# Designing a helical minibinder against a Rieske domain

The site on this Rieske (2Fe-2S) domain-containing protein poses a mixed chemical problem. Exposed hydrophobic side chains lie among many glutamates and stretches of accessible backbone, so a binder has to cover greasy surface without stranding the polar groups around it. The starting design is an 84-residue minibinder that meets the site with two helices.

Target sequence: MREGTGLPAVDLGTTEMLEPGTALLIPTETSGYQEDIGLFRAETGSYYALDDECPHEVASLSEGWIEGEEIECPLHSSRFCLPDGRVLCLPAVRDARTHRIEVREDRVLLYPGTAATRT

Starting binder sequence: ARRAERRRRRRMLAWILSYVRAKLPRVFRRLRRHERLYREYRRRRGRDPEELRIYLRDYERARRQYEKLRRMEARLIRELRRLR

Computed backbone of the complex, before any changes:
């Protein structure tokens, strides 16, 4: 498993930048990462980041439905755990790649390409 | 907050607001589609209660998504004004 990419952290804004239960697309131009990243604020208020492309089909996870700490793909309704990217139901069979988010001094920091902390 | 930091925060908020505004028309059209589908199915005779529940769920979650984005837009506008 590759950890850390050497890419600098991206300061995305304050912890109130997103409404709980909403998502934002972080394009490759902003992150420096090779894929678009979905930034999600769960209904619990916590922030998470996954590759934006659904592992099952060409679909944008940031356009899907957030419920609790899960994201449902808008195309075929596969669901993924936001904290760790684990696939939760068919038709997807692969986990979504995570990117680490840290909240420091009320700022949301994205670490593109670094796997999320599972604790 | 220092002047340079305030400019950076303002730019990021403006970028997010622009993204939300671009997304709002798509989310609104999705809401209208689900609303139409639900209203049409609700009027049918002999309708399946399970299917009715699914149409209602889709309409309600589309409405909530739209309302969340509208609240987010309003908050971002207020935050931008505060950072002047």
């Amino acid at each position: 498993m590759r950890e850390g990419t050497g890419l600098p952290a991206v300061d995305l804004g304050t912890t109130e930048m997103l409404e709980p239960g909403t998502a934002l697309l972080i394009p490759t131009e902003t992150s420096g990462y090779q894929e678009d990243i979905g930034l999600f604020r769960a209904e619990t208020g916590s922030y998470y980041a996954l590759d934006d492309e659904c592992p099952h089909e060409v679909a944008s996870l940031s356009e899907g439905w957030i419920e609790g700490e899960e994201i449902e793909c808008p195309l075929h309704s596969s669901r993924f755990c936001l904290p760790d990217g684990r696939v939760l139901c068919l038709p997807a069979v692969r986990d979504a790649r995570t990117h680490r988010i840290e909240v420091r001094e009320d700022r949301v920091l994205l670490y593109p390409g670094t796997a999320a902390t599972r604790t | 907050a220092r002047r340079a930091e305030r400019r950076r925060r303002r730019r990021m908020l403006a970028w997010i607001l622009s993204y939300v505004r671009a997304k709002l028309p798509r989310v609104f059209r999705r809401l209208r589609r689900h609303e139409r589908l639900y209203r049409e199915y609700r009027r049918r005779r002999g309708r399946d209660p399970e299917e009715l529940r699914i149409y209602l769920r889709d309409y309600e979650r589309a409405r909530r998504q739209y309302e969340k984005l509208r609240r987010m837009e309003a908050r971002l506008i207020r935050e931008l004004r505060r950072l002047r």

All structures here are predicted, and every verdict on binding is computed from them rather than measured. Each step edits the template, meaning the best design so far. Target residues are marked as such, and all others belong to the binder.

## Step 1: R30Y

R30Y leaves the design a weaker predicted binder. On helix 1, R30 lies against target W65 and hydrogen-bonds to the backbone of target E63. Tyrosine keeps the ring contact but not the bond. Q65 also loses its bond to the backbone of target G64, while Y19 gains one to target E63. Packing alone seems not to replace what arginine offers here.

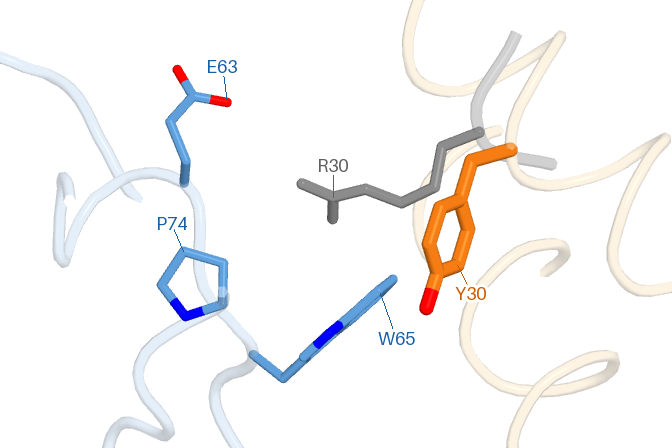
R30Y beside target E63, W65 and P74, with the old side chain gray, the new one orange and target residues blue. These views use one predicted model apiece and draw its polar contacts as dashes; some don't hold up in repeat predictions, and the text doesn't count them.

## Step 2: R61Q/L80I

The predicted interaction of the R61Q/L80I variant loses much of its strength against the template. R61, on helix 2, rests on target W65 and forms salt bridges with target E67 and E72, whereas L80 has no lasting contact. The variant cannot be placed reliably on the target. Losing the charge at 61 is the likelier cause, though neither edit is tested alone.

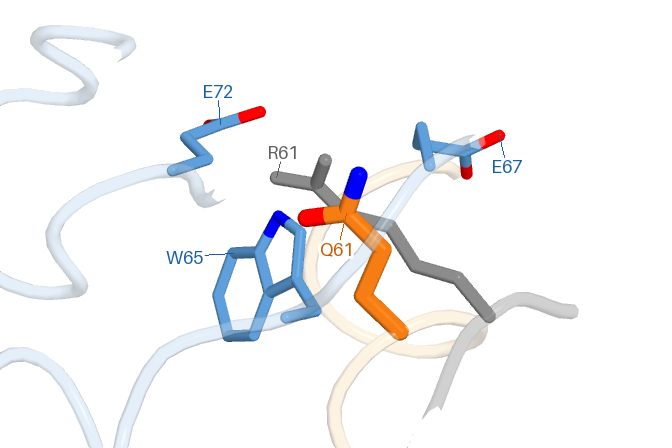
R61Q with target W65, E67 and E72.

## Step 3: Y19F/R71N

After Y19F/R71N, the binder is expected to bind more loosely. Y19, on helix 1, packs against target L24 and L25 and hydrogen-bonds to the latter's backbone. Phenylalanine lacks the hydroxyl and only grazes these leucines. On helix 2, N71 gives up the salt bridge to target E19 and hardly reaches it.

W15 also slips off target L24, although K68 gains a hydrogen bond to the backbone of target P20. Either edit could account for the loss.

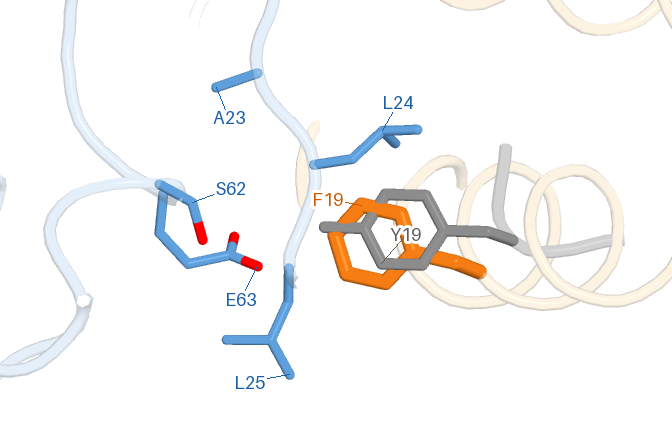
Y19F among target L24, L25, S62 and E63.

## Step 4: R61I/A62L/Q65H

The R61I/A62L/Q65H variant is predicted to bind far less strongly. In the template, these helix 2 residues all touch target W65, with R61 also pairing with target E67 and E72 and Q65 bonding to the backbone of target G64. No dependable bound arrangement emerges for the variant. Lost charge and crowding around the tryptophan are both plausible reasons.

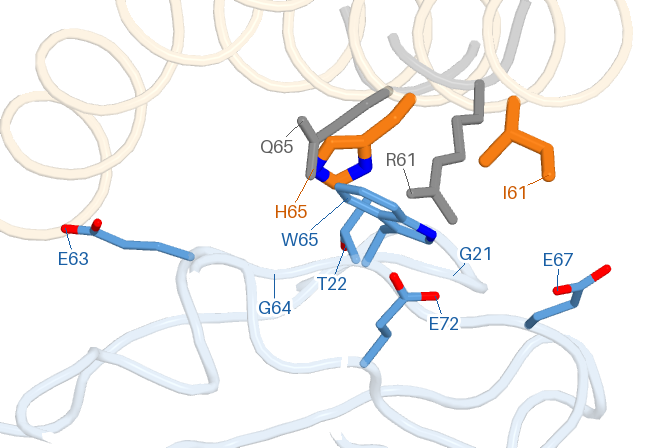
R61I and Q65H near target G64, W65, E67 and E72.

## Step 5: R26Y/R71K

R26Y/R71K leaves a weaker binder in the prediction. K71 preserves the salt bridge to target E19, but Y26, on helix 1, loses the one to target E63 and finds no steady partner. K23 drops its hydrogen bond to the backbone of target S62, while K68 gains one to that of target P20. Because lysine still does the job at 71, suspicion falls mainly on position 26.

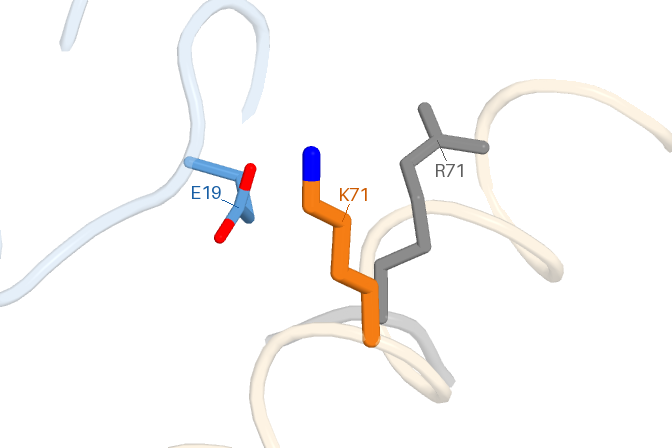
R71K next to target E19.

## Step 6: I16L/R30Q

The modelled interaction of the I16L/R30Q variant loses strength against the template. On helix 1, L16 keeps the contact with target M17 and adds target L24. Q30, however, lets go of target E63 and W65, and Q65 loses its backbone bond to target G64. Together with step 1, this suggests that position 30 benefits from arginine's reach and hydrogen-bond donors, though I16L may contribute.

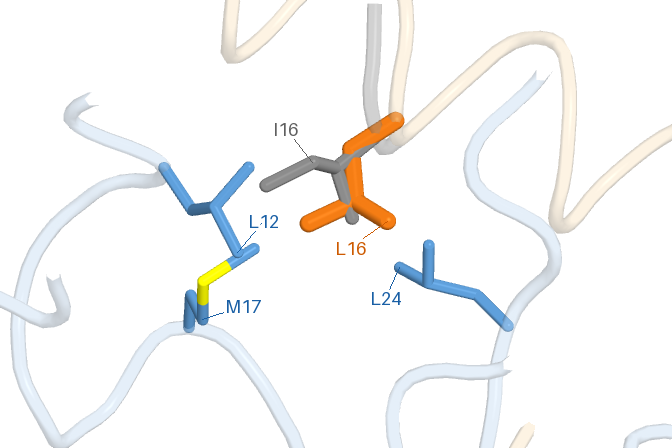
I16L with target L12, M17 and L24.

## Step 7: Y19M/R61I/Q65K

After Y19M/R61I/Q65K, the binder is predicted to bind far more loosely. The edits remove the hydroxyl that bonds to target L25, the arginine that pairs with target E67 and E72, and the amide that bonds to target G64. The variant's position is too uncertain to assign new contacts. Adding a positive charge at 65 does not rescue this combination.

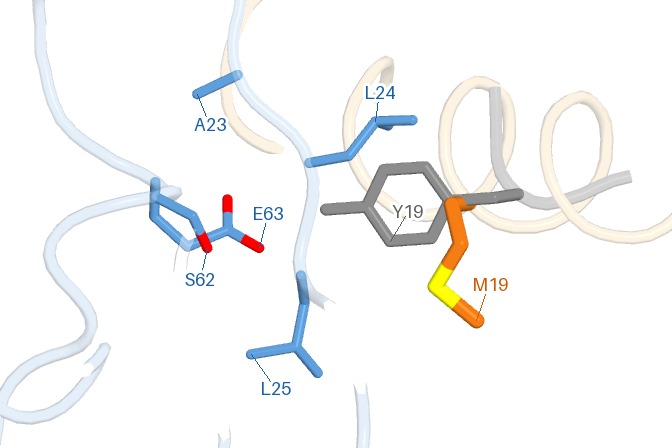
Y19M among target L24, L25, S62 and E63.

## Step 8: W15F

The W15F variant probably binds more strongly, by the prediction, and becomes the template. W15, on helix 1, spreads over target L24, I26 and P27, whereas the smaller F15 touches only target P27. Elsewhere, R9 gains a salt bridge to target D11 and K68 a hydrogen bond to the backbone of target P20, while Q65 loses its bond to target G64.

The gain belongs to this single edit, yet its reduced packing does not explain it. The smaller ring may let the helices settle more favorably.

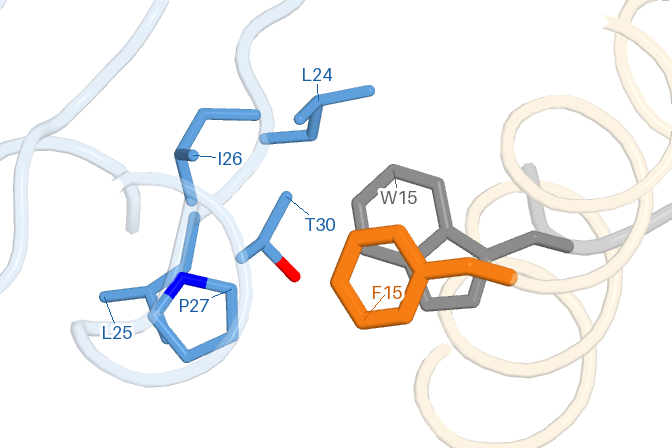
W15F beside target L24, I26 and P27.

## Step 9: R9E/M12L/K68R

R9E/M12L/K68R leaves the design a stronger predicted binder, and all three edits are carried forward. On helix 1, R9 pairs with target D11 but also sits against the like charge of target R107. E9 trades that arrangement for a salt bridge with target R107. Binder L12 keeps methionine's contact with target L12 and drops the one with target T30.

On helix 2, R68 retains lysine's backbone bond to target P20 and its contact with target T22. It leaves target E19, touches target G21 and forms a salt bridge with target E43, as K68 does in the starting design. Among other shifts, R8 takes over target D11 while coming close to target R107, A62 meets target W65, and M72 leaves target T22. Better charge matching is a reasonable explanation, but no edit can be credited separately.

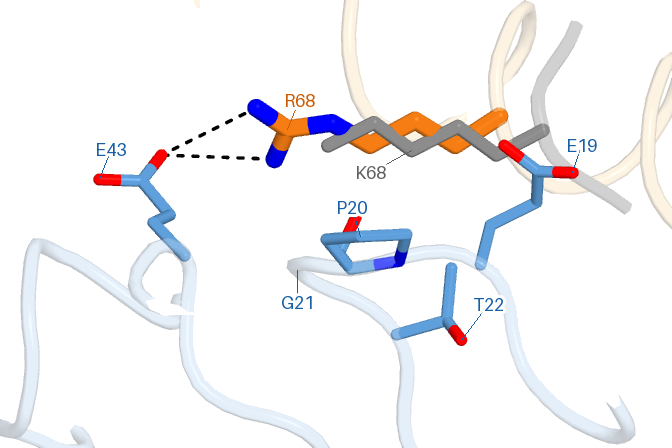
K68R with target E19, P20, G21, T22 and E43.

## Step 10: L13R/I16V

The computed interaction of the L13R/I16V variant gains strength over the template, and both edits are kept. L13, on helix 1, has no steady contact, while R13 lies against target M17. V16 touches target M17 and L24, as I16 does in the template, and M72 regains target T22. Added cover for the target methionine may help, as may positive charge near an acidic surface, but the smaller valine could also matter.

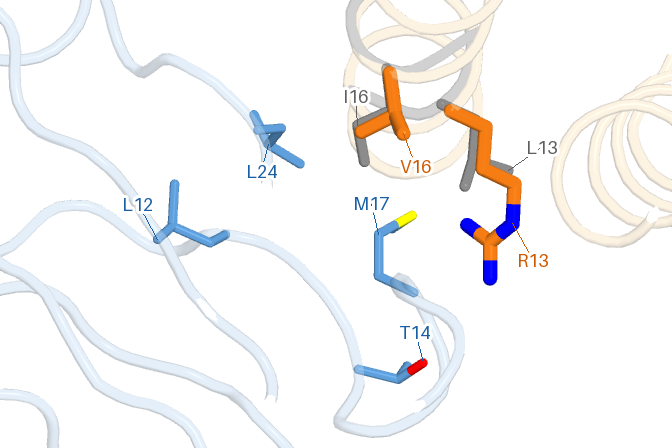
I16V and L13R near target L12, T14, M17 and L24.

## Step 11: H34W/R68N

After H34W/R68N, the binder is expected to hold more loosely. H34, on helix 1, only brushes target W65, and W34 makes no lasting contact. N68 still touches target T22 but loses the salt bridge to target E43, the backbone bond to target P20 and the packing on target G21. The short, neutral side chain at 68 is the more likely cause.

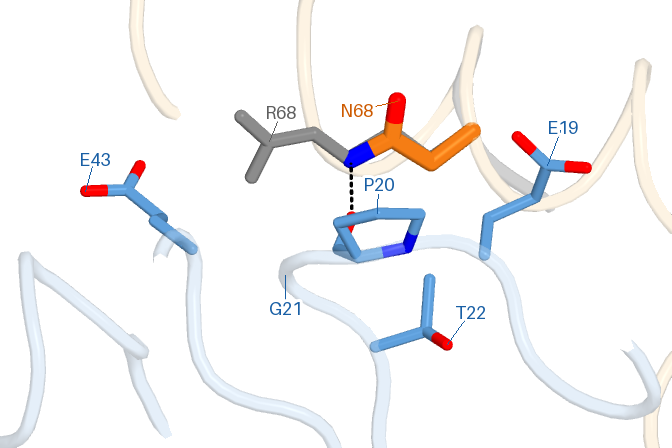
R68N with target P20, G21, T22 and E43.

## Step 12: A22P

The A22P variant is predicted to bind much less strongly. A22 has no regular contact with the target, yet with proline there the binder has no reliable placement. Proline lacks the backbone NH that a helix needs, so it probably distorts helix 1 between the interface residues Y19 and K23.

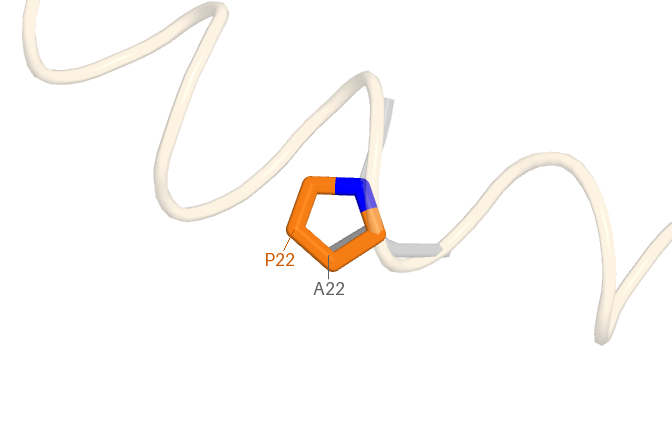
A22P laid onto the template's pose, with no target residue close enough to draw.

## Step 13: R7E/A14Q

R7E/A14Q leaves an about equally good predicted binder, and the template stands. Neither helix 1 position engages the target before or after the edits. This probably explains why even a charge reversal makes little difference.

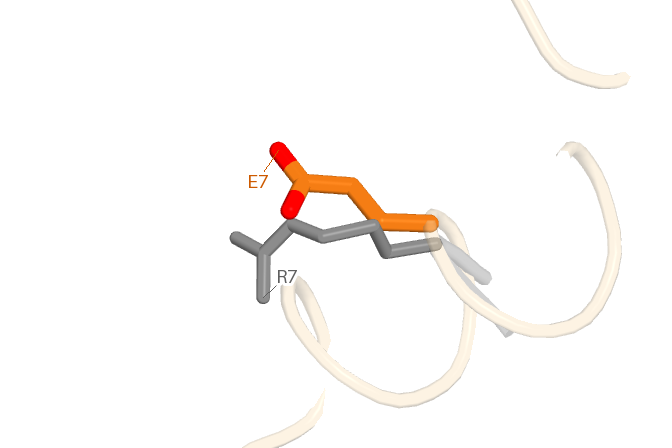
R7E, with no target residue near enough to show.

## Step 14: E9Q/R68N/R75W

The predicted interaction of the E9Q/R68N/R75W variant loses a great deal of strength against the template. Each edit removes a charge used in a salt bridge: E9 with target R107, R68 with target E43, and R75 with target E19. R75, on helix 2, also bonds to the backbone of target E16 and M17.

The variant yields no trustworthy complex. Its drop exceeds that in step 11, which shares R68N, suggesting a further cost from E9Q, R75W or both.

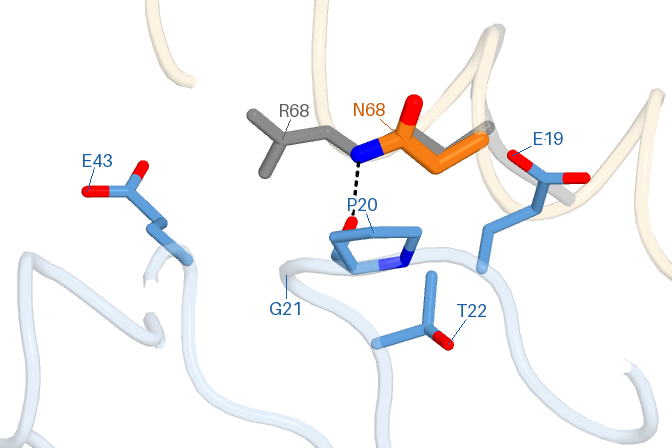
R68N beside target E19, P20, T22 and E43.

## Step 15: R44E

After R44E, the binder is expected to bind much as before, and the edit is not kept. Position 44 lies in the loop between the helices, where neither arginine nor glutamate makes steady contact with the target. Charge at this spot appears to matter little.

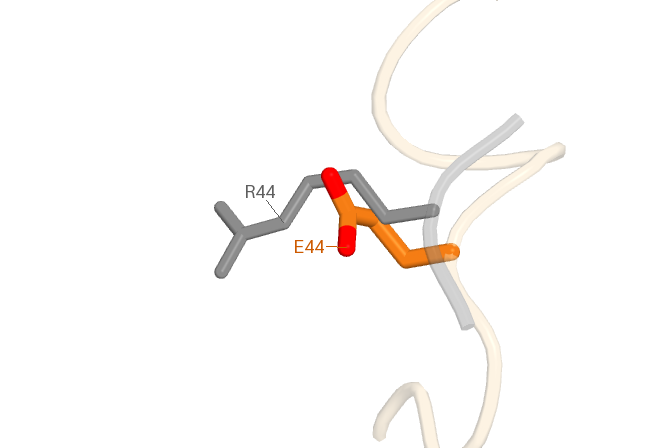
R44E, with no target residue within drawing range.

## Step 16: R61E/A62Y

The R61E/A62Y variant is modelled to bind far less strongly. R61E puts a negative charge where arginine pairs with target E67 and E72, and A62Y puts a large ring where a methyl group meets target W65. Repulsion and crowding are plausible, but no well-defined complex is available to show either. Every variant that replaces R61 fares this badly, although each carries other edits too.

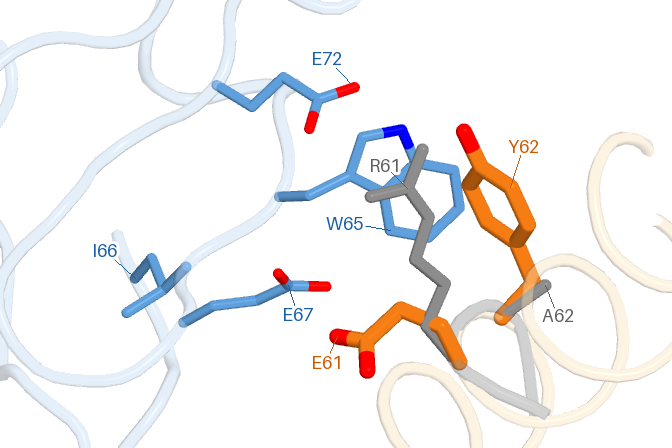
R61E and A62Y laid onto the template's pose, near target W65, I66, E67 and E72.

## Step 17: A14Q/F28R

A14Q/F28R leaves the predicted binding about the same, so the template is unchanged. Both positions are on helix 1, and neither the old nor the new side chains hold a contact with the target. As in step 13, polar replacements seem to be tolerated outside the interface.

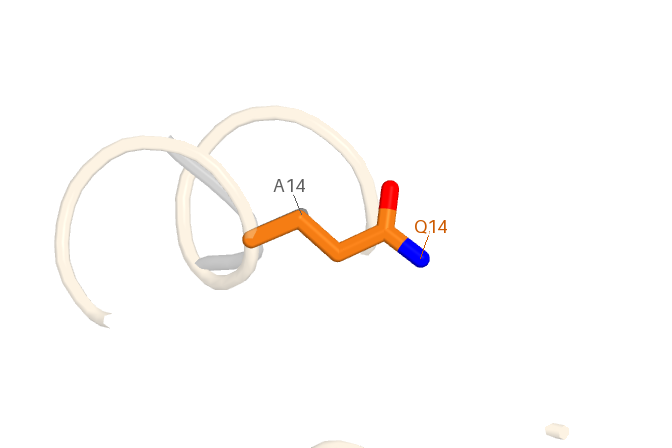
A14Q, with no target residue close enough to appear.

## The resulting design

The best design comes from step 10 and carries R9E/M12L/L13R/W15F/I16V/K68R. It is predicted to bind far better than the starting design, and its interface is modelled with confidence.

Final binder sequence: ARRAERRRERRLRAFVLSYVRAKLPRVFRRLRRHERLYREYRRRRGRDPEELRIYLRDYERARRQYERLRRMEARLIRELRRLR

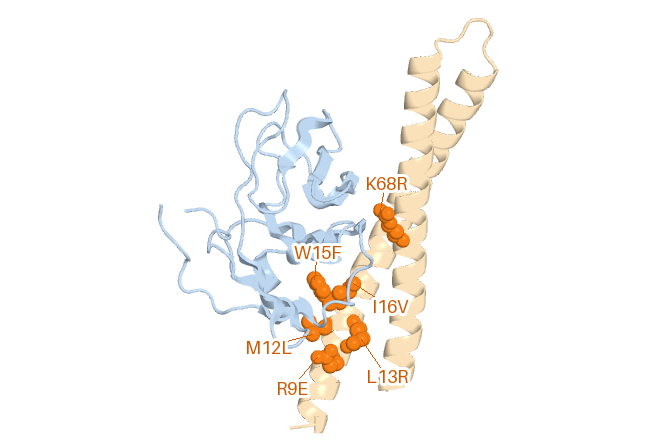
The whole final complex, with the target pale blue, the binder pale orange and side chains that differ from the start as orange spheres.

## What this target wants

The predictions favor long, positive side chains facing the target's glutamates. R61 pairs with target E67 and E72, R26 with target E63, R68 with target E43, and R71 and R75 with target E19. Lysine can also make the salt bridge at 71. Position 9 is the exception, since it faces target R107 and the favored design has glutamate there.

Hydrogen-bond donors that reach the target's backbone are also favored. Y19 bonds to target L25, K23 to target S62 and R30 to target E63, while R68 and R75 grip the loop running from target E16 to P20.

On the hydrophobic patch, the predictions favor moderate size: phenylalanine over tryptophan at 15, against target P27, along with V16 on target M17 and L24 and R13 beside it. Target W65 is surrounded by R30, R61, Q65 and the small A62, and M72 covers target L18, E19 and T22.

The predictions argue against neutralizing or reversing the interface arginines, especially R61, though most of that evidence comes from combined edits. They also disfavor aromatic replacements for those arginines and proline in the middle of helix 1. Positions 7, 14, 28 and 44 accept the polar edits tried with little change in predicted binding.